# Fitting an antibody to a bacterial TNase-like protein

The target is a bacterial TNase-like domain-containing protein, and the binder is an antibody Fv.

Target sequence: MNKRWPLAVLATLLLILPAHTHAKKQYGIATVSKVTSIYDADTFRVNIDGWPAIVGQHVPVRVKGVDAPEIRGKCKTEKHLARVAKQFTVEQLRTAKEIRLTNIERGKYFRLLADVEIDGQLLADKLIKAGIARPYQGGKRETWCY

Starting design: VH: QVQLQESGPGLVKPSETLSLTCTVSGFSNSNFIVHWVRQAPGKGLEWLGVIDRNGSTDYNTPFTSRLTISVDTSKNQFSLKLSSVTAADTAVYYCARLPVPLSDHWGQGTLVTVSS VL: EIVLTQSPDFQSVTPKEKVTITCRASQSVGLLVHWYQQKPDQSPKLLIKHAGLLQSGIPSRFSGSGSGTDFTLTINSLEAEDAATYYCQQNLSDEWTFGQGTKLEIK

Backbone model:
């Protein structure tokens, strides 16, 4: 028949499993299903199939934490660097096995401002390490024209 | 304005650890990335690794088990340690910084000889 | 890993001639190829960044071109001071690689 195990054993198992086994990093995480267009090194559009279609299709994304040269920059050097930086981002996104958006914030015009993880590494950090973008946390942008 | 200088022992015995320091002056902390490159006598340039502003490193694949690159931001010093050295590790070792959009900055290099 | 193969390995050239050095990548690197000059007992010196961007202080006789897998360094009207070893380098991947080098000599 039934034993004297039921509640004490179950309660012990429940106490050790719940909150400590699940990381809170699930919040603000979205997996990119497809990159649909790339405007420049830090701005592109994606599909997020895990979201309702009305908000998850062709979603504009801005990469947090970087200042990349502008396609419409004021000098030949900046315009050249912008083209280089864009091609870098295109290659990183095209060869990625997994692209995740984390720490997602709402930007202007339904644009997401997010950390972009490519195979577990931040795209912002990749751009900075390649020498084609600079760290940026807001404020005045330094010139690209020397 | 930015200057880099490599320093360390010029002679290291086989199987020991090669240890070098790169001291950087004339820069802002907020945007530094330091690379290590070596060149065996009469040979080409070989990239060893990089460390970014967050202390994150990337190593050349053949060196991943033997190489450690680190930074002490309070001293503006970057360190390279290469363990279990052989004669094949004899080279001039360079540290370099590549700020954007400015030109590169290289140290003068330091020769390290691995010999009994 | 991305291998860069330069051609030629060595070239003896007469001053005033045009010199062309090629760099072929084992896979596409976009525009992320750079050219360095190294003279004996000196540190490398960046000439061309991002395939075609001439660096400040580098004579205009140097130029670079290419994208994807095929890149070229050109010296229009070689000067005696251009005798050196030239390296291409890529940084598309997290691991930099250098070409094996091209040594130019005068004569």
């Amino acid at each position: 028949m039934n034993k004297r195990w039921p509640l004490a054993v179950l309660a012990t198992l429940l106490l050790i499993l719940p909150a400590h086994t699940h990381a809170k990093k699930q919040y603000g995480i979205a997996t990119v299903s497809k990159v649909t267009s790339i405007y420049d090194a830090d701005t592109f559009r994606v599909n997020i199939d895990g979201w309702p279609a009305i908000v998850g299709q062709h979603v504009p994304v801005r990469v947090k934490g970087v200042d990349a040269p502008e396609i419409r920059g004021k000098c030949k050097t900046e315009k050249h660097l912008a083209r280089v930086a864009k091609q870098f981002t295109v290659e990183q996104l095209r060869t990625a096995k997994e692209i995740r958006l984390t720490n997602i914030e709402r930007g202007k015009y339904f644009r997401l401002l997010a950390d972009v993880e490519i195979d577990g590494q931040l795209l912002a950090d990749k751009l900075i390490k390649a020498g084609i973008a600079r760290p940026y946390q807001g404020g005045k942008r330094e010139t690209w024209c020397y | 304005q930015v200057q880099l200088q490599e320093s360390g022992p010029g002679l290291v015995k086989p199987s020991e650890t090669l240890s070098l320091t790169c001291t950087v002056s004339g820069f802002s902390n907020s945007n530094f990335i330091v690379h290590w490159v070596r060149q065996a006598p009469g040979k080409g340039l070989e990239w060893l690794g990089v460390i970014d502003r967050n202390g994150s490193t990337d190593y050349n694949t053949p060196f991943t088990s033997r190489l450690t690159i680190s930074v002490d931001t309070s001293k503006n010093q970057f360190s390279l340690k290469l363990s279990s050295v052989t004669a094949a590790d004899t080279a001039v070792y360079y540290c370099a910084r590549l700020p954007v959009p400015l030109s590169d900055h290289w140290g003068q290099g330091t020769l390290v000889t691995v010999s009994s | 890993e991305i291998v860069l193969t330069q051609s030629p390995d060595f070239q003896s050239v007469t001053p005033k001639e045009k010199v062309t050095i090629t760099c072929r990548a084992s896979q596409s690197v976009g525009l992320l190829v750079h050219w360095y000059q190294q003279k004996p007992d000196q540190s490398p010196k960046l000439l061309i960044k991002h395939a075609g961007l001439l660096q400040s202080g580098i004579p205009s006789r140097f130029s670079g071109s290419g994208s994807g897998t095929d890149f070229t360094l050109t010296i229009n009207s070689l000067e005696a001071e251009d005798a050196a070893t030239y390296y291409c380098q890529q940084n598309l991947s997290d691991e930099w690689t250098f070409g094996q080098g091209t040594k130019l000599e005068i004569k």

The site combines a helical face, including His80, Val84 and Phe88, with a stretch from Asp125 to Pro135 and a loop bearing Trp144 and Tyr146.

Antibody residues are marked HC (heavy chain) or LC (light chain) and numbered sequentially along each chain; unmarked residues are the target's. All structures and effects come from computing and comparing models, with nothing measured. Each round edits the best design so far, called the template.

## The helical face and the Lys129 region

Problem: LC Leu32 rests against Val84 and Phe88, while LC Asn91 hydrogen-bonds to the Ala130 backbone. What does LC L32P/N91G do?

Solution: It is predicted to impair binding, so the template stays. No reliable pose emerges, though proline and glycine may both disturb loop shape.

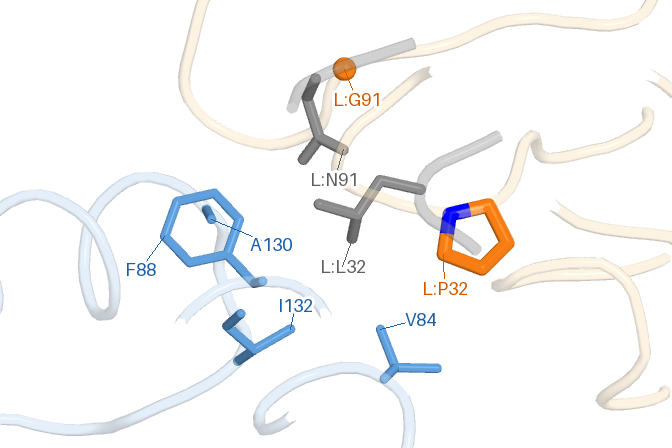
LC L32P/N91G near Val84, Phe88 and Ala130, with old side chains gray, new ones orange and target residues blue. These views use one predicted model apiece and draw its polar contacts as dashes; the text goes by what most predictions agree on, which may be fewer bonds.

Problem: HC Arg53 contacts Pro135, HC Ser56 hydrogen-bonds to Lys129, and framework LC Lys49 grazes His80 and Gly131. How does HC R53F/S56Q with LC K49Y fare?

Solution: Predicted binding is impaired, and the edits are dropped. The antibody's placement is too uncertain for contacts to explain why.

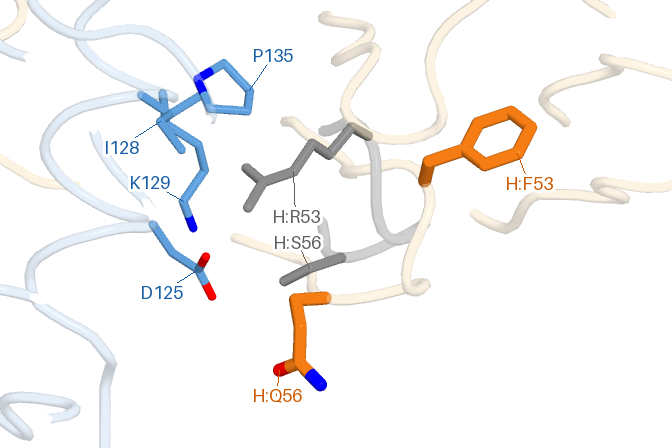
HC R53F/S56Q beside Asp125, Lys129 and Pro135.

Problem: HC Val100 touches Gly131, Ile132 and Trp144, and LC Asn91 bonds to the Ala130 backbone. What if HC V100G and LC N91S shrink both?

Solution: Predicted binding is about unchanged, and the template stays. HC Gly100 only brushes Gly131, and LC Ser91 skims Phe88 and Ala130. The thinner contacts do not explain this tolerance.

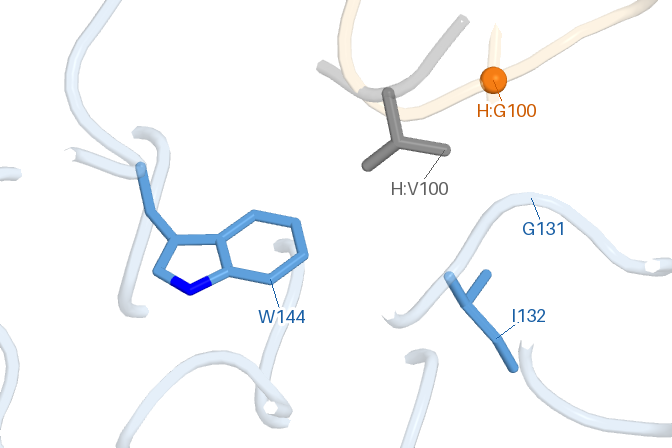
HC V100G with Gly131, Ile132 and Trp144.

Problem: HC Ser56 bonds to Lys129, and LC Leu92 lies against Phe88 and Glu91. What follows from HC S56K with LC L92F?

Solution: The pair is predicted to improve binding and enters the template. HC Lys56 forms a salt bridge with Asp125, while LC Phe92 keeps leucine's partners. HC Asp52 no longer sits near the like-charged Asp125 or touches Lys129, and HC Arg53 loses Pro135. Better charge matching and aromatic packing may both contribute.

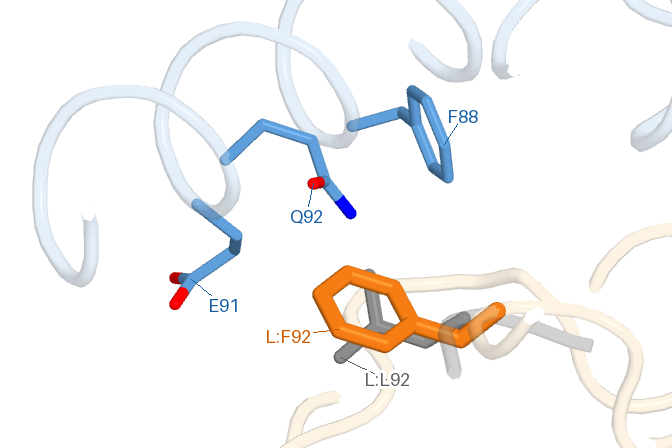
LC L92F beside Phe88 and Glu91.

## Around Val84 and His80

Problem: LC Gly30 grazes Gln87, LC Leu31 contacts Val84 and Gln87, and LC Asn91 bonds to Ala130. What comes of LC G30T/L31W/N91Y?

Solution: The trio is predicted to impair binding greatly and is discarded. Three larger side chains may crowd the interface, but there is no dependable pose to check.

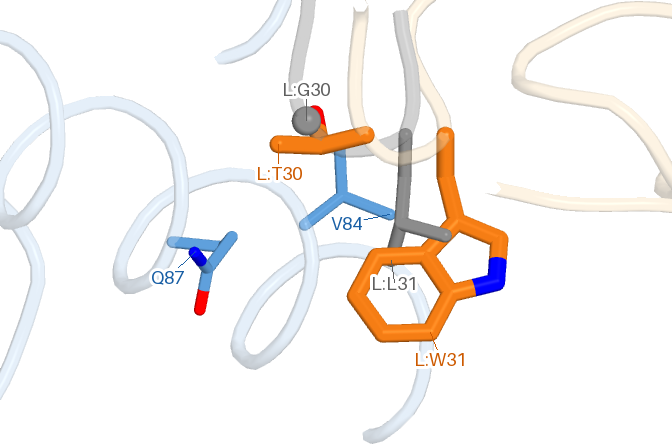
LC G30T/L31W facing Val84 and Gln87.

Problem: HC Leu98 has no steady target partner, LC Gly30 brushes Gln87, and LC Leu32 touches Phe88. What about HC L98F with LC G30L/L32I?

Solution: Predicted binding improves greatly, and all three carry forward. LC Leu30 covers Gln87 and Phe88, and LC Ile32 meets Val84 and Phe88. Nearby, LC His50 gains Leu81 and LC Leu53 gains Thr77, though LC Leu31 loses Gln87. Broader hydrophobic coverage of the helix is a plausible cause. HC Phe98 still lacks steady contact but could act indirectly.

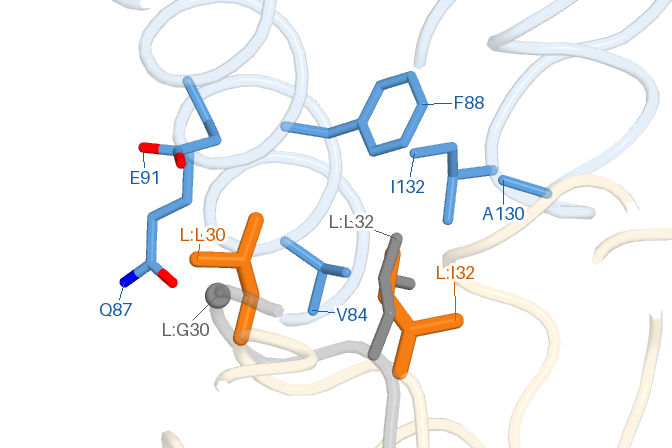
LC G30L/L32I along Val84, Gln87 and Phe88.

Problem: HC Pro101 sits against Trp144 and Tyr146, and LC Leu31 against Val84. LC His50 touches Leu81, Val84 and Ile132 and makes a backbone hydrogen bond to His80. How does HC P101Y with LC L31F/H50N compare?

Solution: A large impairment of binding is predicted, so the template holds. HC Tyr101 loses Tyr146, and LC Asn50 loses Leu81 and Ile132. These losses may outweigh LC Phe31 reaching Gln87 and LC Asp94 gaining a salt bridge with Lys126.

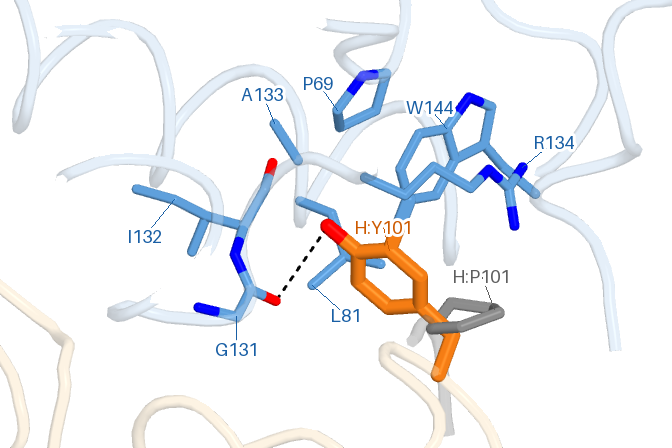
HC P101Y among Ile132, Arg134 and Trp144.

Problem: With LC Leu31 on Val84 and LC His50 spanning the helix and Ile132, what does LC L31W/H50Q do?

Solution: It is predicted to impair binding severely and is dropped. LC Trp31 adds Gln87, but LC Gln50 retains only Leu81, losing even the His80 bond. Lost histidine contacts, tryptophan's bulk or both could be responsible.

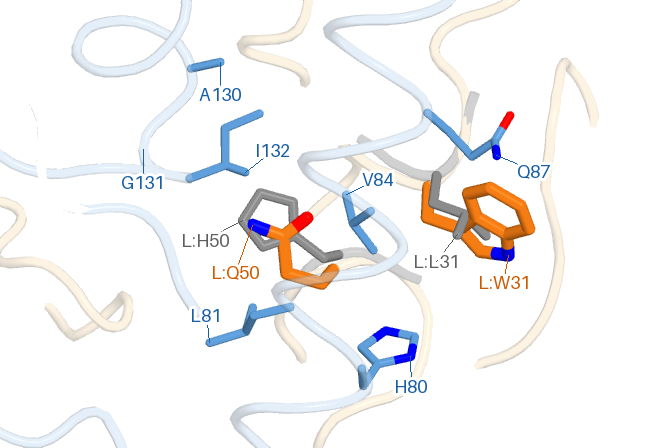
LC L31W/H50Q near His80, Leu81, Val84 and Gln87.

Problem: In this template HC Arg53 touches Pro135, while LC His50 meets His80, Leu81, Val84 and Ile132. What happens with HC R53V and LC H50V?

Solution: Modelled binding is impaired, so neither stays. HC Val53 has no steady partner, and LC Val50 keeps the helix contacts but loses Ile132. HC Val100 and HC Pro101 also lose Trp144 and Tyr146 respectively, suggesting a wider loosening.

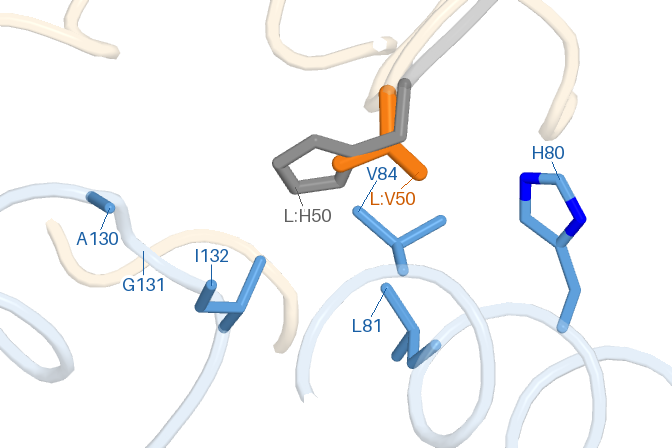
LC H50V with His80, Leu81, Val84 and Ile132.

Problem: LC Gly52 makes no steady contact, whereas LC Leu53 lies across Thr77, His80 and Leu81. What is the effect of LC G52Y/L53P?

Solution: The pair is predicted to impair binding and is set aside. Both new residues touch only His80, which probably cannot replace leucine's reach along the helix.

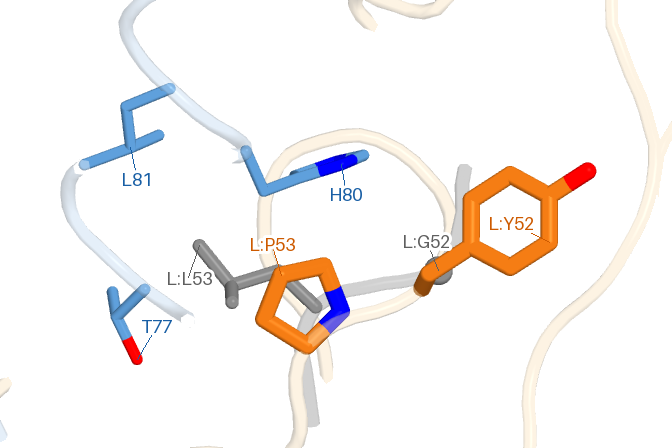
LC G52Y/L53P beside Thr77, His80 and Leu81.

## The Ala130 to Pro135 stretch and its neighbours

Problem: HC Asn31 lightly touches Pro135, as HC Ile33 does Ile128. Does HC N31F/I33L matter?

Solution: Predicted binding stays about level, and the template is retained. HC Phe31 settles against Ile128 and Pro135, while HC Leu33 still only grazes Ile128. Extra packing here seems to offer little.

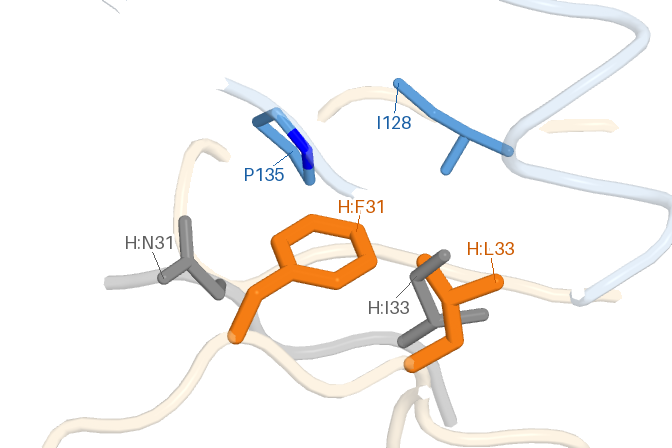
HC N31F/I33L near Ile128 and Pro135.

Problem: HC Arg53 contacts Pro135, and LC Asn91 rests on Ala130 while bonding to the Lys129 and Ala130 backbones. What do HC R53Y and LC N91S bring?

Solution: Together they are predicted to improve binding, and both join the template. HC Tyr53 has no steady contact, while LC Ser91 keeps only the Ala130 bond and packing. Serine may fit more comfortably, but the contacts do not explain the gain.

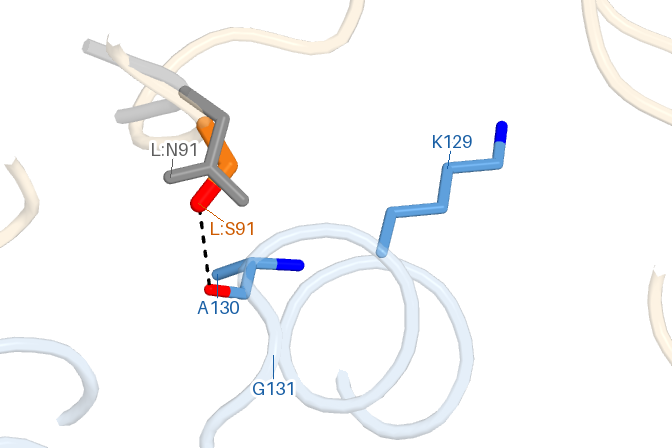
LC N91S beside Lys129, Ala130 and Gly131.

Problem: HC Pro101 meets Trp144 and Tyr146, and LC His34 skims Ala130. How does HC P101W with LC H34F turn out?

Solution: Predicted binding is sharply impaired, and both are dropped. HC Trp101 contacts Gly131, Arg134, Pro135 and Trp144 but loses Tyr146, while LC Phe34 still skims Ala130. HC Val100 loses Trp144 and LC His50 loses Ile132, so the large ring may displace its neighbours.

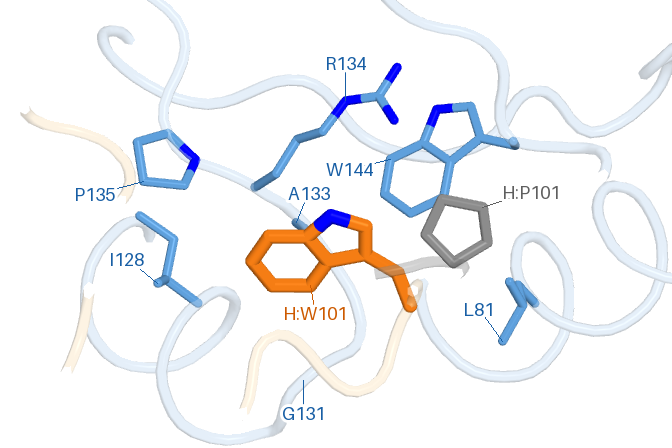
HC P101W among Gly131, Arg134, Pro135 and Trp144.

Problem: LC Phe92 lies against Phe88 and Glu91, and LC Asp94 hydrogen-bonds to Gln121. What does LC F92D/D94Y change?

Solution: It is predicted to impair binding greatly, leaving the template in place. LC Asp92 scarcely reaches Phe88, and LC Tyr94 trades the hydrogen bond for contact with Lys129. Lost aromatic packing and a negative charge near Glu91 are plausible costs.

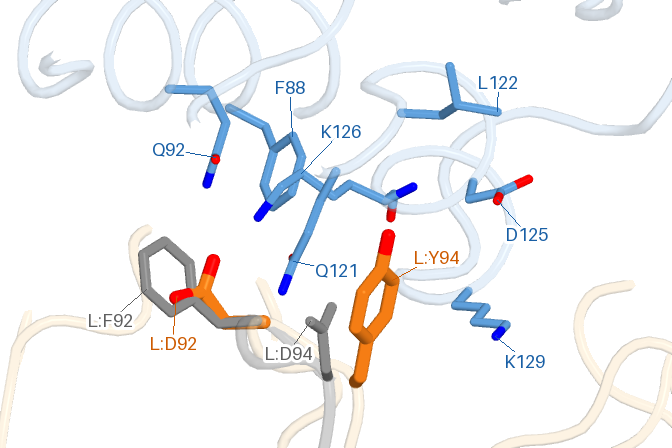
LC F92D/D94Y near Phe88, Gln121 and Lys129.

Problem: LC Ile32 touches Val84 and Phe88, and LC His34 brushes Ala130. Where does LC I32L/H34W lead?

Solution: Predicted binding is essentially unchanged, so the edits are not kept. LC Leu32 adds Ile132 to isoleucine's partners, and LC Trp34 meets Gly131. The two aliphatic residues may serve similarly here.

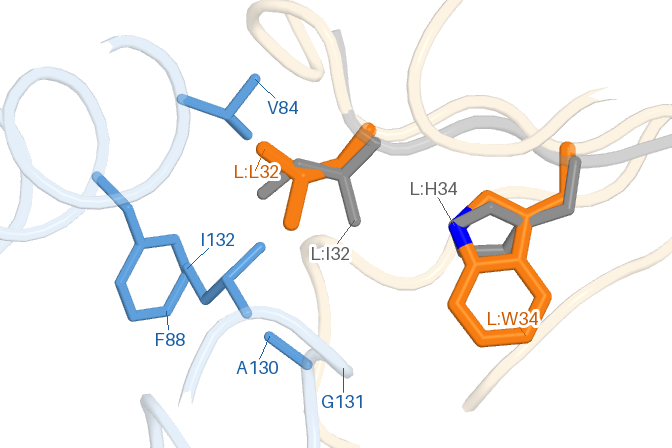
LC I32L/H34W with Val84, Phe88, Gly131 and Ile132.

## The whole interface

The best design is the template from round 12, carrying HC R53Y/S56K/L98F and LC G30L/L32I/N91S/L92F. Together these edits are predicted to improve binding greatly over the start.

Final design: VH: QVQLQESGPGLVKPSETLSLTCTVSGFSNSNFIVHWVRQAPGKGLEWLGVIDYNGKTDYNTPFTSRLTISVDTSKNQFSLKLSSVTAADTAVYYCARFPVPLSDHWGQGTLVTVSS VL: EIVLTQSPDFQSVTPKEKVTITCRASQSVLLIVHWYQQKPDQSPKLLIKHAGLLQSGIPSRFSGSGSGTDFTLTINSLEAEDAATYYCQQSFSDEWTFGQGTKLEIK

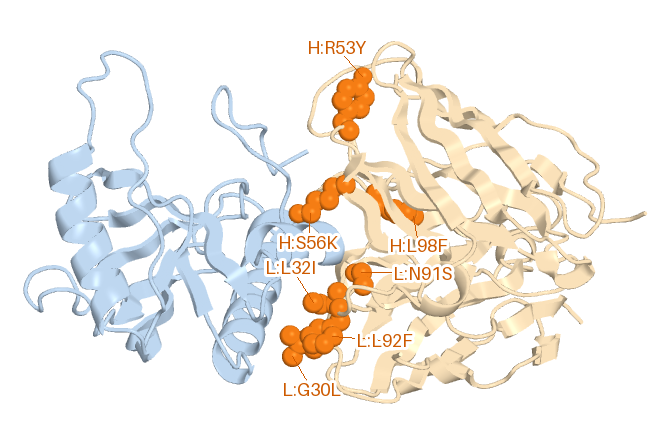
The final complex, with the target pale blue, the antibody pale orange and side chains that differ from the start as orange spheres.

The predictions favor hydrophobic coverage of the target's helical face: aliphatic side chains at LC 30, 31, 32 and 53, phenylalanine at LC 92 against Phe88, and histidine at LC 50 linking the helix to Ile132. Compact HC Val100, HC Pro101 and HC Leu102 together cover Trp144 and Tyr146.

The favored polar pairings are a positive HC 56 with Asp125, a negative HC 58 with Lys129, LC Asp94 with Gln121, and a small hydrogen-bond donor at LC 91 with the Ala130 backbone.

Because every round combines edits, single positions remain inferences. Still, the predictions argue against large aromatics at LC 31 or HC 101, proline at LC 32 or 53, aspartate at LC 92, and replacing LC His50.